Scientist: The target is prefoldin subunit 3 from Hexamitinae, possibly one domain of it: MELTELIVPDNYNTRGIPRAVFFENVATFVANCGDVSHSILDLENKLAQYNLMFQSLDNQRNTLRNSLPSLHNTLESLEFVQEKGEDVIFYHQLVDGIYVKARINNNKKVGIFLGSNVMVDYTVEEAKNLIQENIRNVEKQIKDCELNLEFLKEQITIIEVSVSRVFNYDVQQRKLNQTKEK

The starting minibinder is: GLTLIERVRRAARAGKPPAEIAELILEYIFEELENGEADEEELAFWAAFLRILLPPEEIRRLAERVERRRRR

Modelled complex:
Amino acid sequence: MELTELIVPDNYNTRGIPRAVFFENVATFVANCGDVSHSILDLENKLAQYNLMFQSLDNQRNTLRNSLPSLHNTLESLEFVQEKGEDVIFYHQLVDGIYVKARINNNKKVGIFLGSNVMVDYTVEEAKNLIQENIRNVEKQIKDCELNLEFLKEQITIIEVSVSRVFNYDVQQRKLNQTKEK
Amino acid sequence: GLTLIERVRRAARAGKPPAEIAELILEYIFEELENGEADEEELAFWAAFLRILLPPEEIRRLAERVERRRRR
């Protein structure tokens, strides 16, 4: 027990997700839980919690990924408007609550709806810079999700291996008890 | 414990908003604290899940709302 505590990795990753405990001594872990049945229940509860976290982060990643095509399309439209210099007014939704309203009556300004019913006029260059910054921020958030998803997969694997180790321990204990009773 | 895991799983599969899922978790946390049966490790897991679901300021506002509701 105490040796297992000494080798437990740092408690949390960067998002505050707890690290799964890798126990070296199965018998000690089972004794601390009470018996094999309680040990399995404890591990399965932790596994369920990690899986819930995984599903939530995976959904967040997919939502972020699905927002990228709209941002890229808007960037292409702004580049087209900039190159052609024609008077064009159009609307395009970027992400939740942000719309591009391009007005080119003087060939250099677009209106961007920034959410909360705020719209600000920008030059085409200012609008492009804002969209590019949004793309970079979304990509950064996707990368962060992916790192945490990889971390969660590692914790899930540790728990799954631990379940197998407890199961094998139980089989060995039953064999020992059968031998003693003979 | 097991009931909350199943309720959260069901809500997530149904596509419930993150704030609604966070509310389920906060109700559980307050109940366990009030009953004096709080398991520190379990609460740390649920706190981490709350941080995945919502920004910190939204968690605080939602927690205040849930706590106020429970005083009745």
């Amino acid at each position: 027990m105490e040796l297992t505590e000494l080798i437990v990795p740092d408690n949390y990753n960067t998002r505050g997700i707890p690290r799964a405990v890798f126990f070296e001594n199965v018998a000690t872990f089972v004794a601390n839980c009470g018996d094999v049945s309680h040990s399995i229940l404890d591990l399965e509860n932790k596994l369920a919690q990690y899986n819930l976290m995984f599903q939530s982060l995976d959904n967040q990643r997919n939502t972020l990924r699905n927002s990228l095509p709209s941002l890229h399309n808007t960037l292409e439209s702004l580049e087209f408007v900039q190159e052609k210099g024609e008077d064009v007014i159009f609307y395009h939704q970027l992400v939740d609550g942000i719309y591009v309203k391009a007005r080119i009556n003087n060939n250099k300004k677009v209106g961007i709806f920034l959410g909360s019913n705020v719209m600000v006029d920008y030059t085409v260059e200012e609008a492009k810079n804002l969209i590019q910054e949004n793309i970079r921020n979304v990509e950064k958030q996707i990368k962060d999700c992916e790192l945490n998803l990889e971390f969660l997969k590692e914790q899930i694997t540790i728990i799954e291996v631990s379940v197998s180790r407890v199961f094998n321990y139980d089989v060995q204990q039953r064999k020992l008890n059968q031998t003693k009773e003979k | 414990g097991l009931t909350l895991i199943e309720r959260v799983r069901r809500a997530a599969r149904a596509g419930k908003p993150p704030a609604e899922i966070a509310e389920l978790i906060l109700e559980y946390i307050f109940e366990e604290l009030e009953n004096g049966e709080a398991d520190e490790e379990e609460l740390a897991f649920w706190a981490a899940f709350l941080r995945i679901l919502l920004p910190p300021e939204e968690i605080r506002r939602l927690a205040e709302r849930v706590e106020r509701r429970r005083r009745r």

Colleague: All structures and binding effects here are computed estimates that await experimental confirmation.

Scientist: What happens with R9->E and I52->W in the binder?

Colleague: R9 grazes target A48 and L52, while I52 rests against target M53 and L57 and makes a backbone hydrogen bond to Q60. The mutant is expected to be a much weaker binder, with no reliable placement. Tryptophan may be too bulky here, though the charge reversal could also matter.

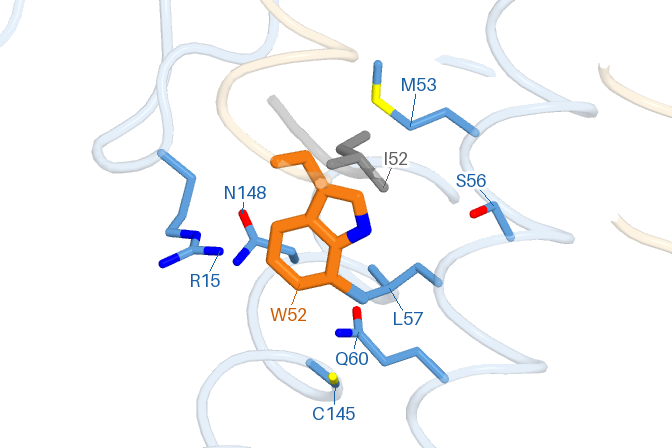
I52->W near target M53, L57 and Q60, with the old side chain gray, the new one orange and target residues blue. The close-ups each come from a single predicted structure, whose polar contacts are dashed; the description keeps to bonds found in a majority of the models.

Scientist: What about F45->Y with F49->W?

Colleague: Both lie in binder helix 3. F45 contacts target P18, Q49, Y50 and M53, and F49 meets target L52, M53 and S56. The modelled interaction gets far weaker, and no clear pose emerges. Two enlarged rings may crowd each other around target M53.

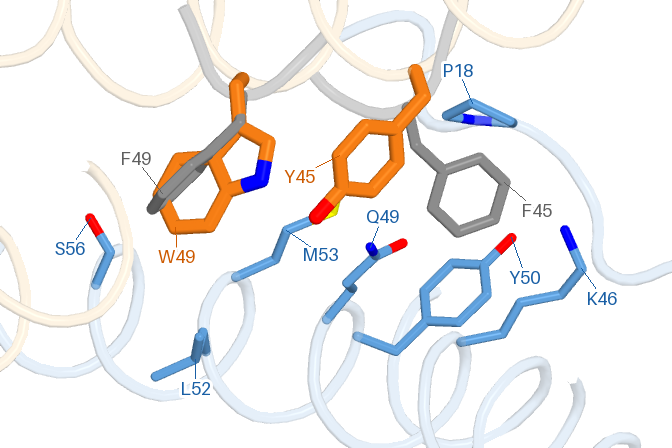
F45->Y and F49->W beside target P18, Y50, L52 and M53.

Scientist: And F45->Y with F49->L?

Colleague: This replaces the same two rings flanking target M53. It is predicted to impair binding, again leaving the pose uncertain. Alongside Y45, leucine costs less than tryptophan, perhaps because it crowds less.

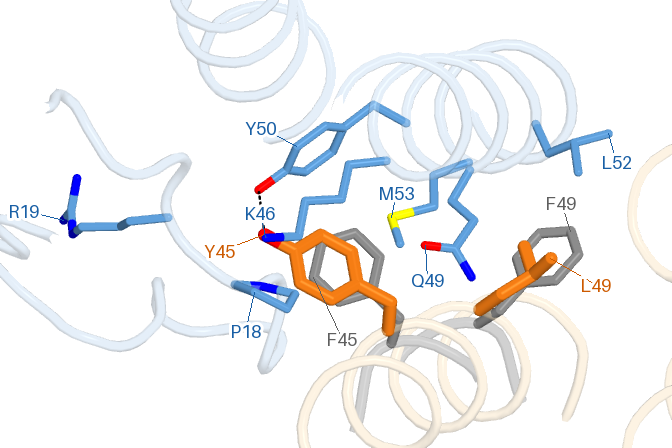
F45->Y and F49->L with target P18, Q49, L52 and M53.

Scientist: How do F30->Y and F49->Y fare?

Colleague: F30, in helix 2, has no lasting target contact, while F49 lies against target L52, M53 and S56. The pair is computed to be favorable, and this mutant becomes the parent for further replacements. Y49 keeps the packing and hydrogen-bonds to target S56, while Y30 brushes target M1. The new bond may help, but neither replacement is tested alone.

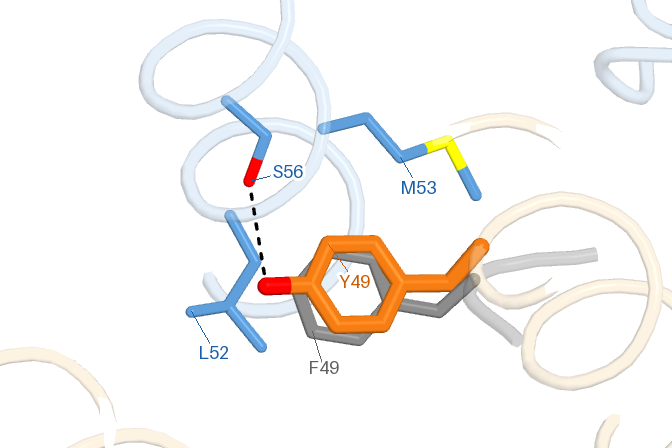
F49->Y beside target L52, M53 and S56.

Scientist: What do V8->I and I52->F do to that parent?

Colleague: V8, in helix 1, sits against target L52, and I52 against target M53 and L57. Predicted binding is much weaker, without a dependable pose. Both replacements stay hydrophobic but add volume, which suggests limited room at one or both sites.

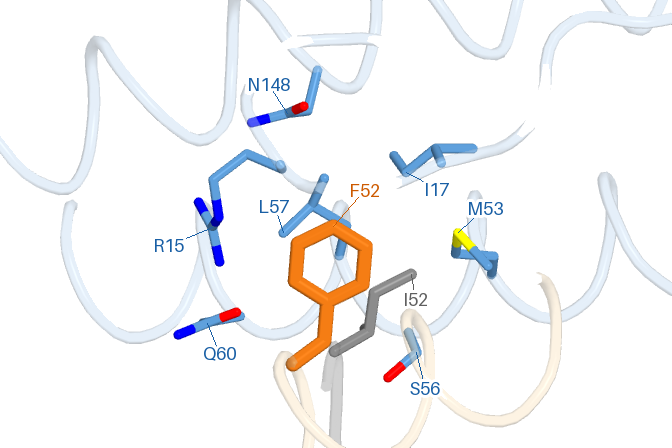
I52->F among target M53, S56, L57 and Q60.

Scientist: And R9->V with F45->K?

Colleague: R9 only skims target L52, while F45 contacts target P18, K46, Q49, Y50 and M53. This is expected to be a stronger binder, so both carry forward. V9 packs against target L52, and K45 keeps the ring's partners, plausibly through its long hydrocarbon stem. Target Q49 gains packing from binder W46 and a backbone hydrogen bond with binder E42. Binder Y49 loses its bond to target S56, so that bond seems dispensable.

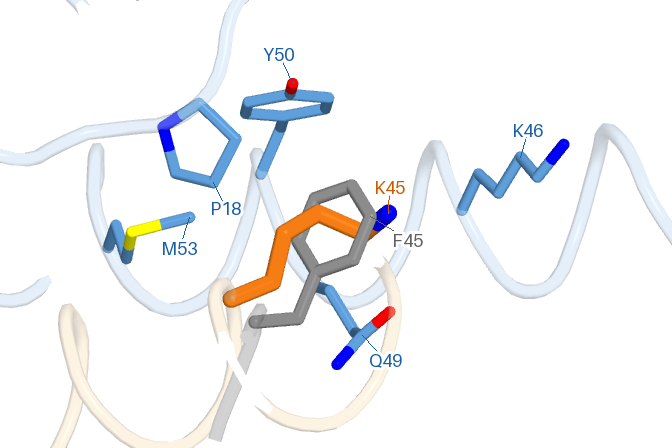
F45->K with target P18, K46, Q49, Y50 and M53.

Scientist: What comes of V8->M and K45->D?

Colleague: V8 touches target L52, and K45 spans the patch around target P18 and Y50. The combination is computed to be highly unfavorable, and its placement is unresolved. Aspartate reverses the charge and lacks lysine's reach, though methionine could also fit poorly.

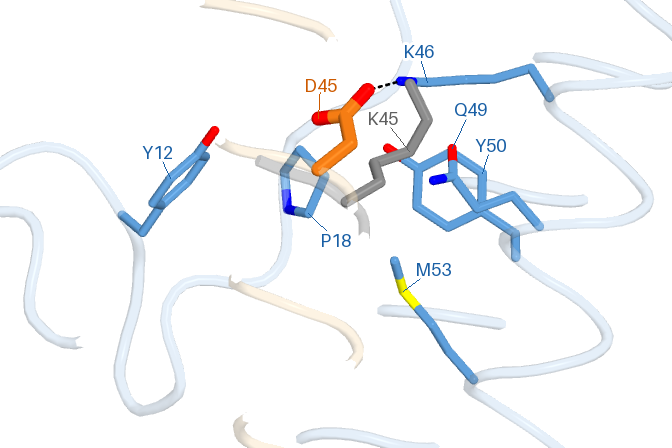
K45->D near target P18, Q49, Y50 and M53.

Scientist: How about L33->M with Y49->K?

Colleague: L33, in helix 2, leans on target L6, and Y49 covers target L52 and M53. These are predicted to impair binding severely, with no convincing pose. Lysine may be a poor substitute for a ring over those hydrophobic residues, but its effect cannot be separated from methionine's.

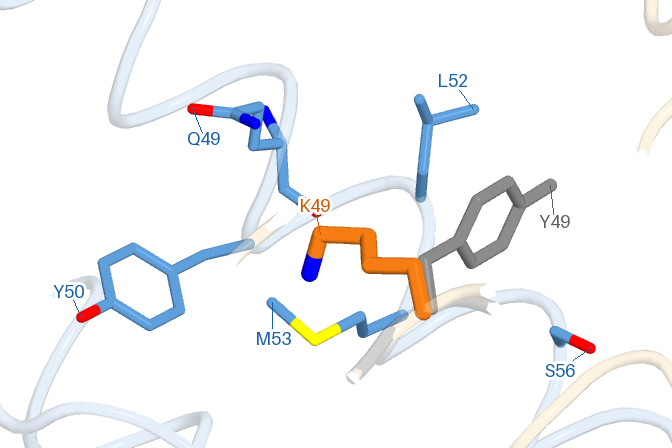
Y49->K overlaid on the parent's pose, with target L52, M53 and S56.

Scientist: What about E40->L, E42->T and W46->N together?

Colleague: Along helix 3, E40 has no regular partner, E42 makes the backbone bond to target Q49, and W46 contacts target Q49 and L52. The modelled interaction gets much weaker. No trustworthy pose remains, and losing tryptophan's broad packing surface is one plausible cause.

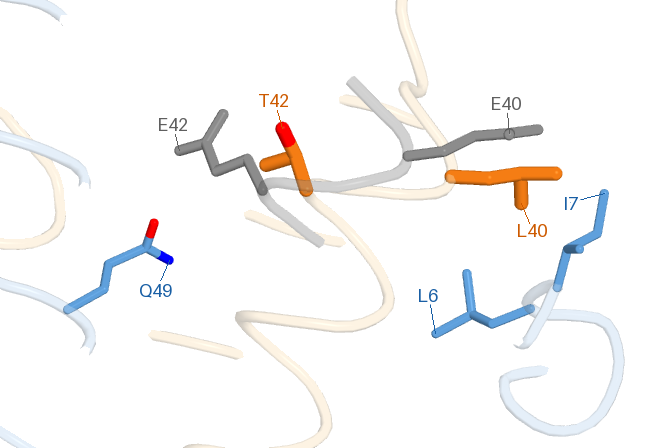
E40->L and E42->T overlaid on the parent's pose, with target L6, I7 and Q49.

Scientist: And E34->W with A48->F?

Colleague: E34, in helix 2, makes no persistent contact, while binder A48 nestles against target I17. This mutant is expected to be a far weaker binder and cannot be placed confidently. Phenylalanine may be too large beside that target loop, although tryptophan could contribute.

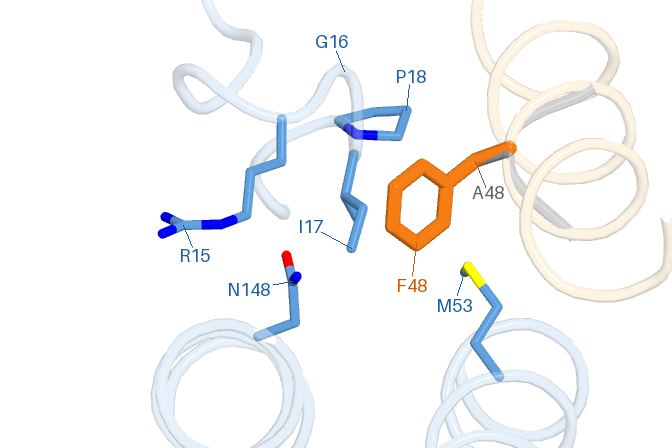
A48->F overlaid on the parent's pose, near target G16, I17 and P18.

Scientist: What follows from I5->V, E41->D and L43->V?

Colleague: I5, in helix 1, contacts target N45, A48 and Q49. E41 grazes target R19, V21 and K46, and L43 grazes target L6. The trio is predicted to improve binding and joins the parent. V5 retains target N45 and A48, D41 lightly touches target P18, R19 and K46, and V43 has no steady partner. All three side chains shrink, but the contacts don't explain the gain.

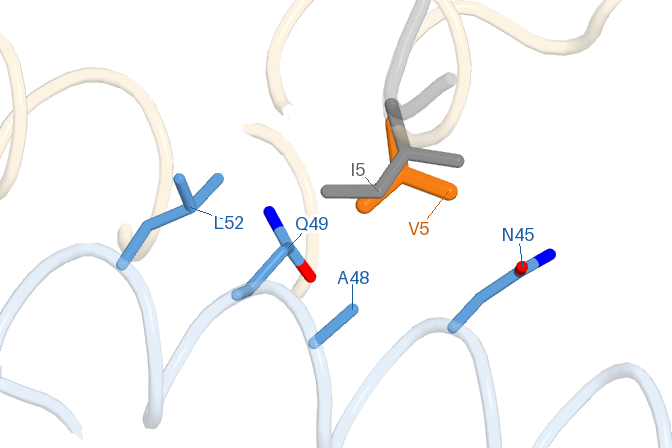
I5->V beside target N45, A48, Q49 and L52.

Scientist: How does A47->L with L53->E turn out?

Colleague: In helix 3, A47 has no stable target contact, and L53 just reaches target S56. The result is computed to be strongly unfavorable. E53 hydrogen-bonds to target S56 and L47 brushes target I7, but the binder shifts. The bond may not repay the cost of bringing a charge near a hydrophobic interface.

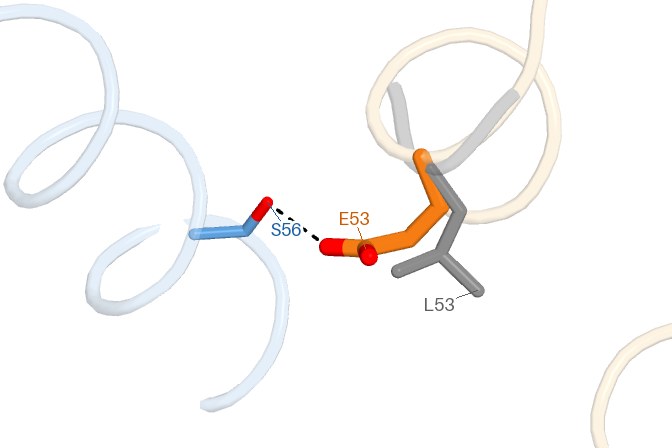
L53->E next to target S56.

Scientist: And I29->L with A47->I?

Colleague: I29, in helix 2, rests on target L3, while A47 still lacks a partner. The modelled interaction gets stronger, and both replacements stay. Neither new residue holds a target contact, so any explanation, such as better packing within the binder, is speculative.

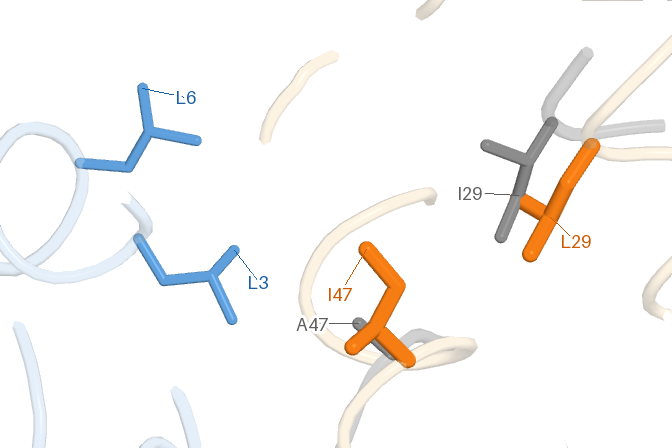
I29->L and A47->I with target L3 and L6.

Scientist: What do D41->N and I52->M do?

Colleague: D41 skims target P18, R19 and K46, and I52 still meets target M53, L57 and Q60. They are predicted to impair binding greatly, leaving no well-defined pose. Flexible methionine may not reproduce isoleucine's branched shape, and asparagine removes a negative charge near positive target residues.

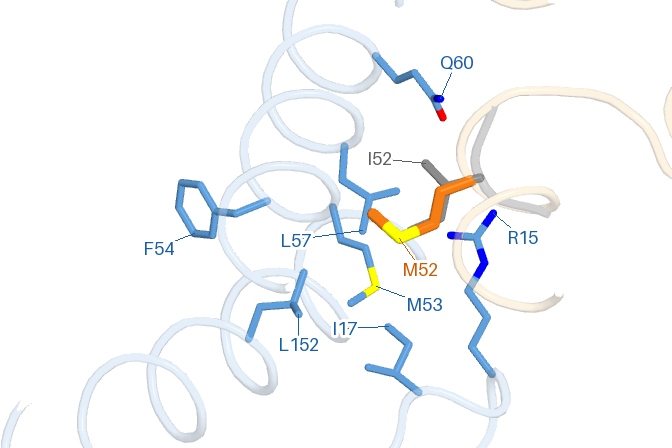
I52->M overlaid on the parent's pose, among target M53, L57 and Q60.

Scientist: What about K45->L, W46->A and I52->V?

Colleague: K45 contacts target P18, Q49, Y50 and M53, W46 covers target Q49 and L52, and I52 packs against target M53 and L57. A much weaker binder is expected. The pose moves, A46 makes no steady contact, and both L45 and V52 lose target M53. Binder V8's packing and E42's backbone bond also disappear. The smaller side chains probably leave the interface underfilled.

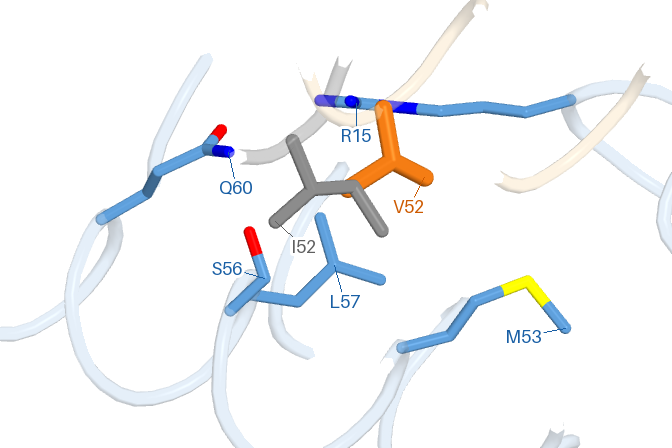
I52->V near target M53, L57 and Q60.

Scientist: And A44->K, K45->T and A48->M?

Colleague: A44 grazes target Y12 and P18, K45 reaches target P18, Q49, Y50 and M53, and A48 meets target I17. The modelled interaction gets far weaker. In a shifted pose, K44 has no steady partner, T45 keeps only target Q49, and E42's backbone bond is lost. M48 contacts target G16 and I17, and binder L29, Y30 and L33 settle on target L3, apparently without making up for the lost central packing.

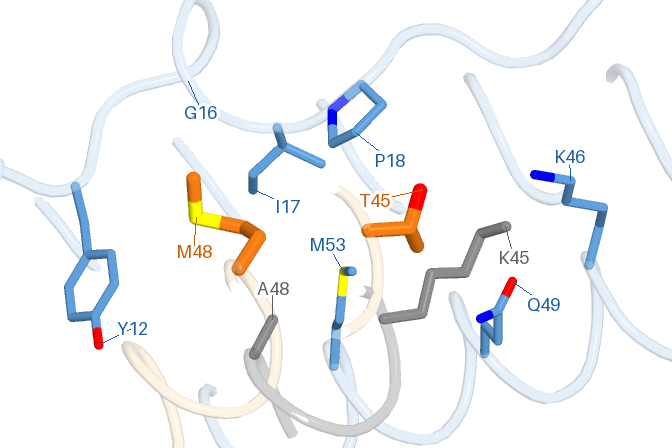
K45->T and A48->M with target G16, I17, P18 and Q49.

Scientist: Which design comes out best overall?

Colleague: The parent carrying I5->V, R9->V, I29->L, F30->Y, E41->D, L43->V, F45->K, A47->I and F49->Y. It has a confidently modelled interface and is expected to be a far stronger binder than the start.

Its sequence is: GLTLVERVVRAARAGKPPAEIAELILEYLYEELENGEADEDEVAKWIAYLRILLPPEEIRRLAERVERRRRR

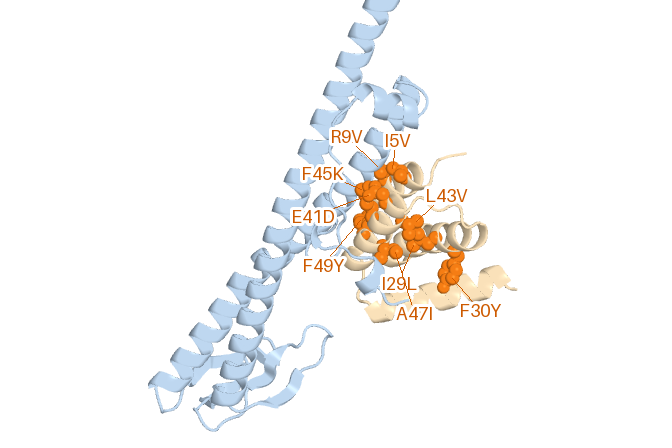
The final complex, with the target pale blue, the binder pale orange and side chains that differ from the start as orange spheres.

Scientist: So what does this target want from a binder?

Colleague: The predictions favor closely fitted packing over target Q49, Y50, L52, M53 and L57, plus loop residues I17 and P18. On the binder, that means valines at 8 and 9 against target L52, a long lysine at 45, tryptophan at 46, small alanine at 48, tyrosine at 49 and isoleucine at 52. Backbone hydrogen bonds link binder E42 to target Q49 and binder I52 to target Q60.

The replacements come in groups, so individual preferences are inferences. Still, the predictions argue against enlarging binder positions 8 or 48, shortening 45 or 46, putting tryptophan, leucine or lysine at 49, placing glutamate at 53, or exchanging I52 even for another hydrophobic residue. They favor preserving the central packing over adding contacts at its edges.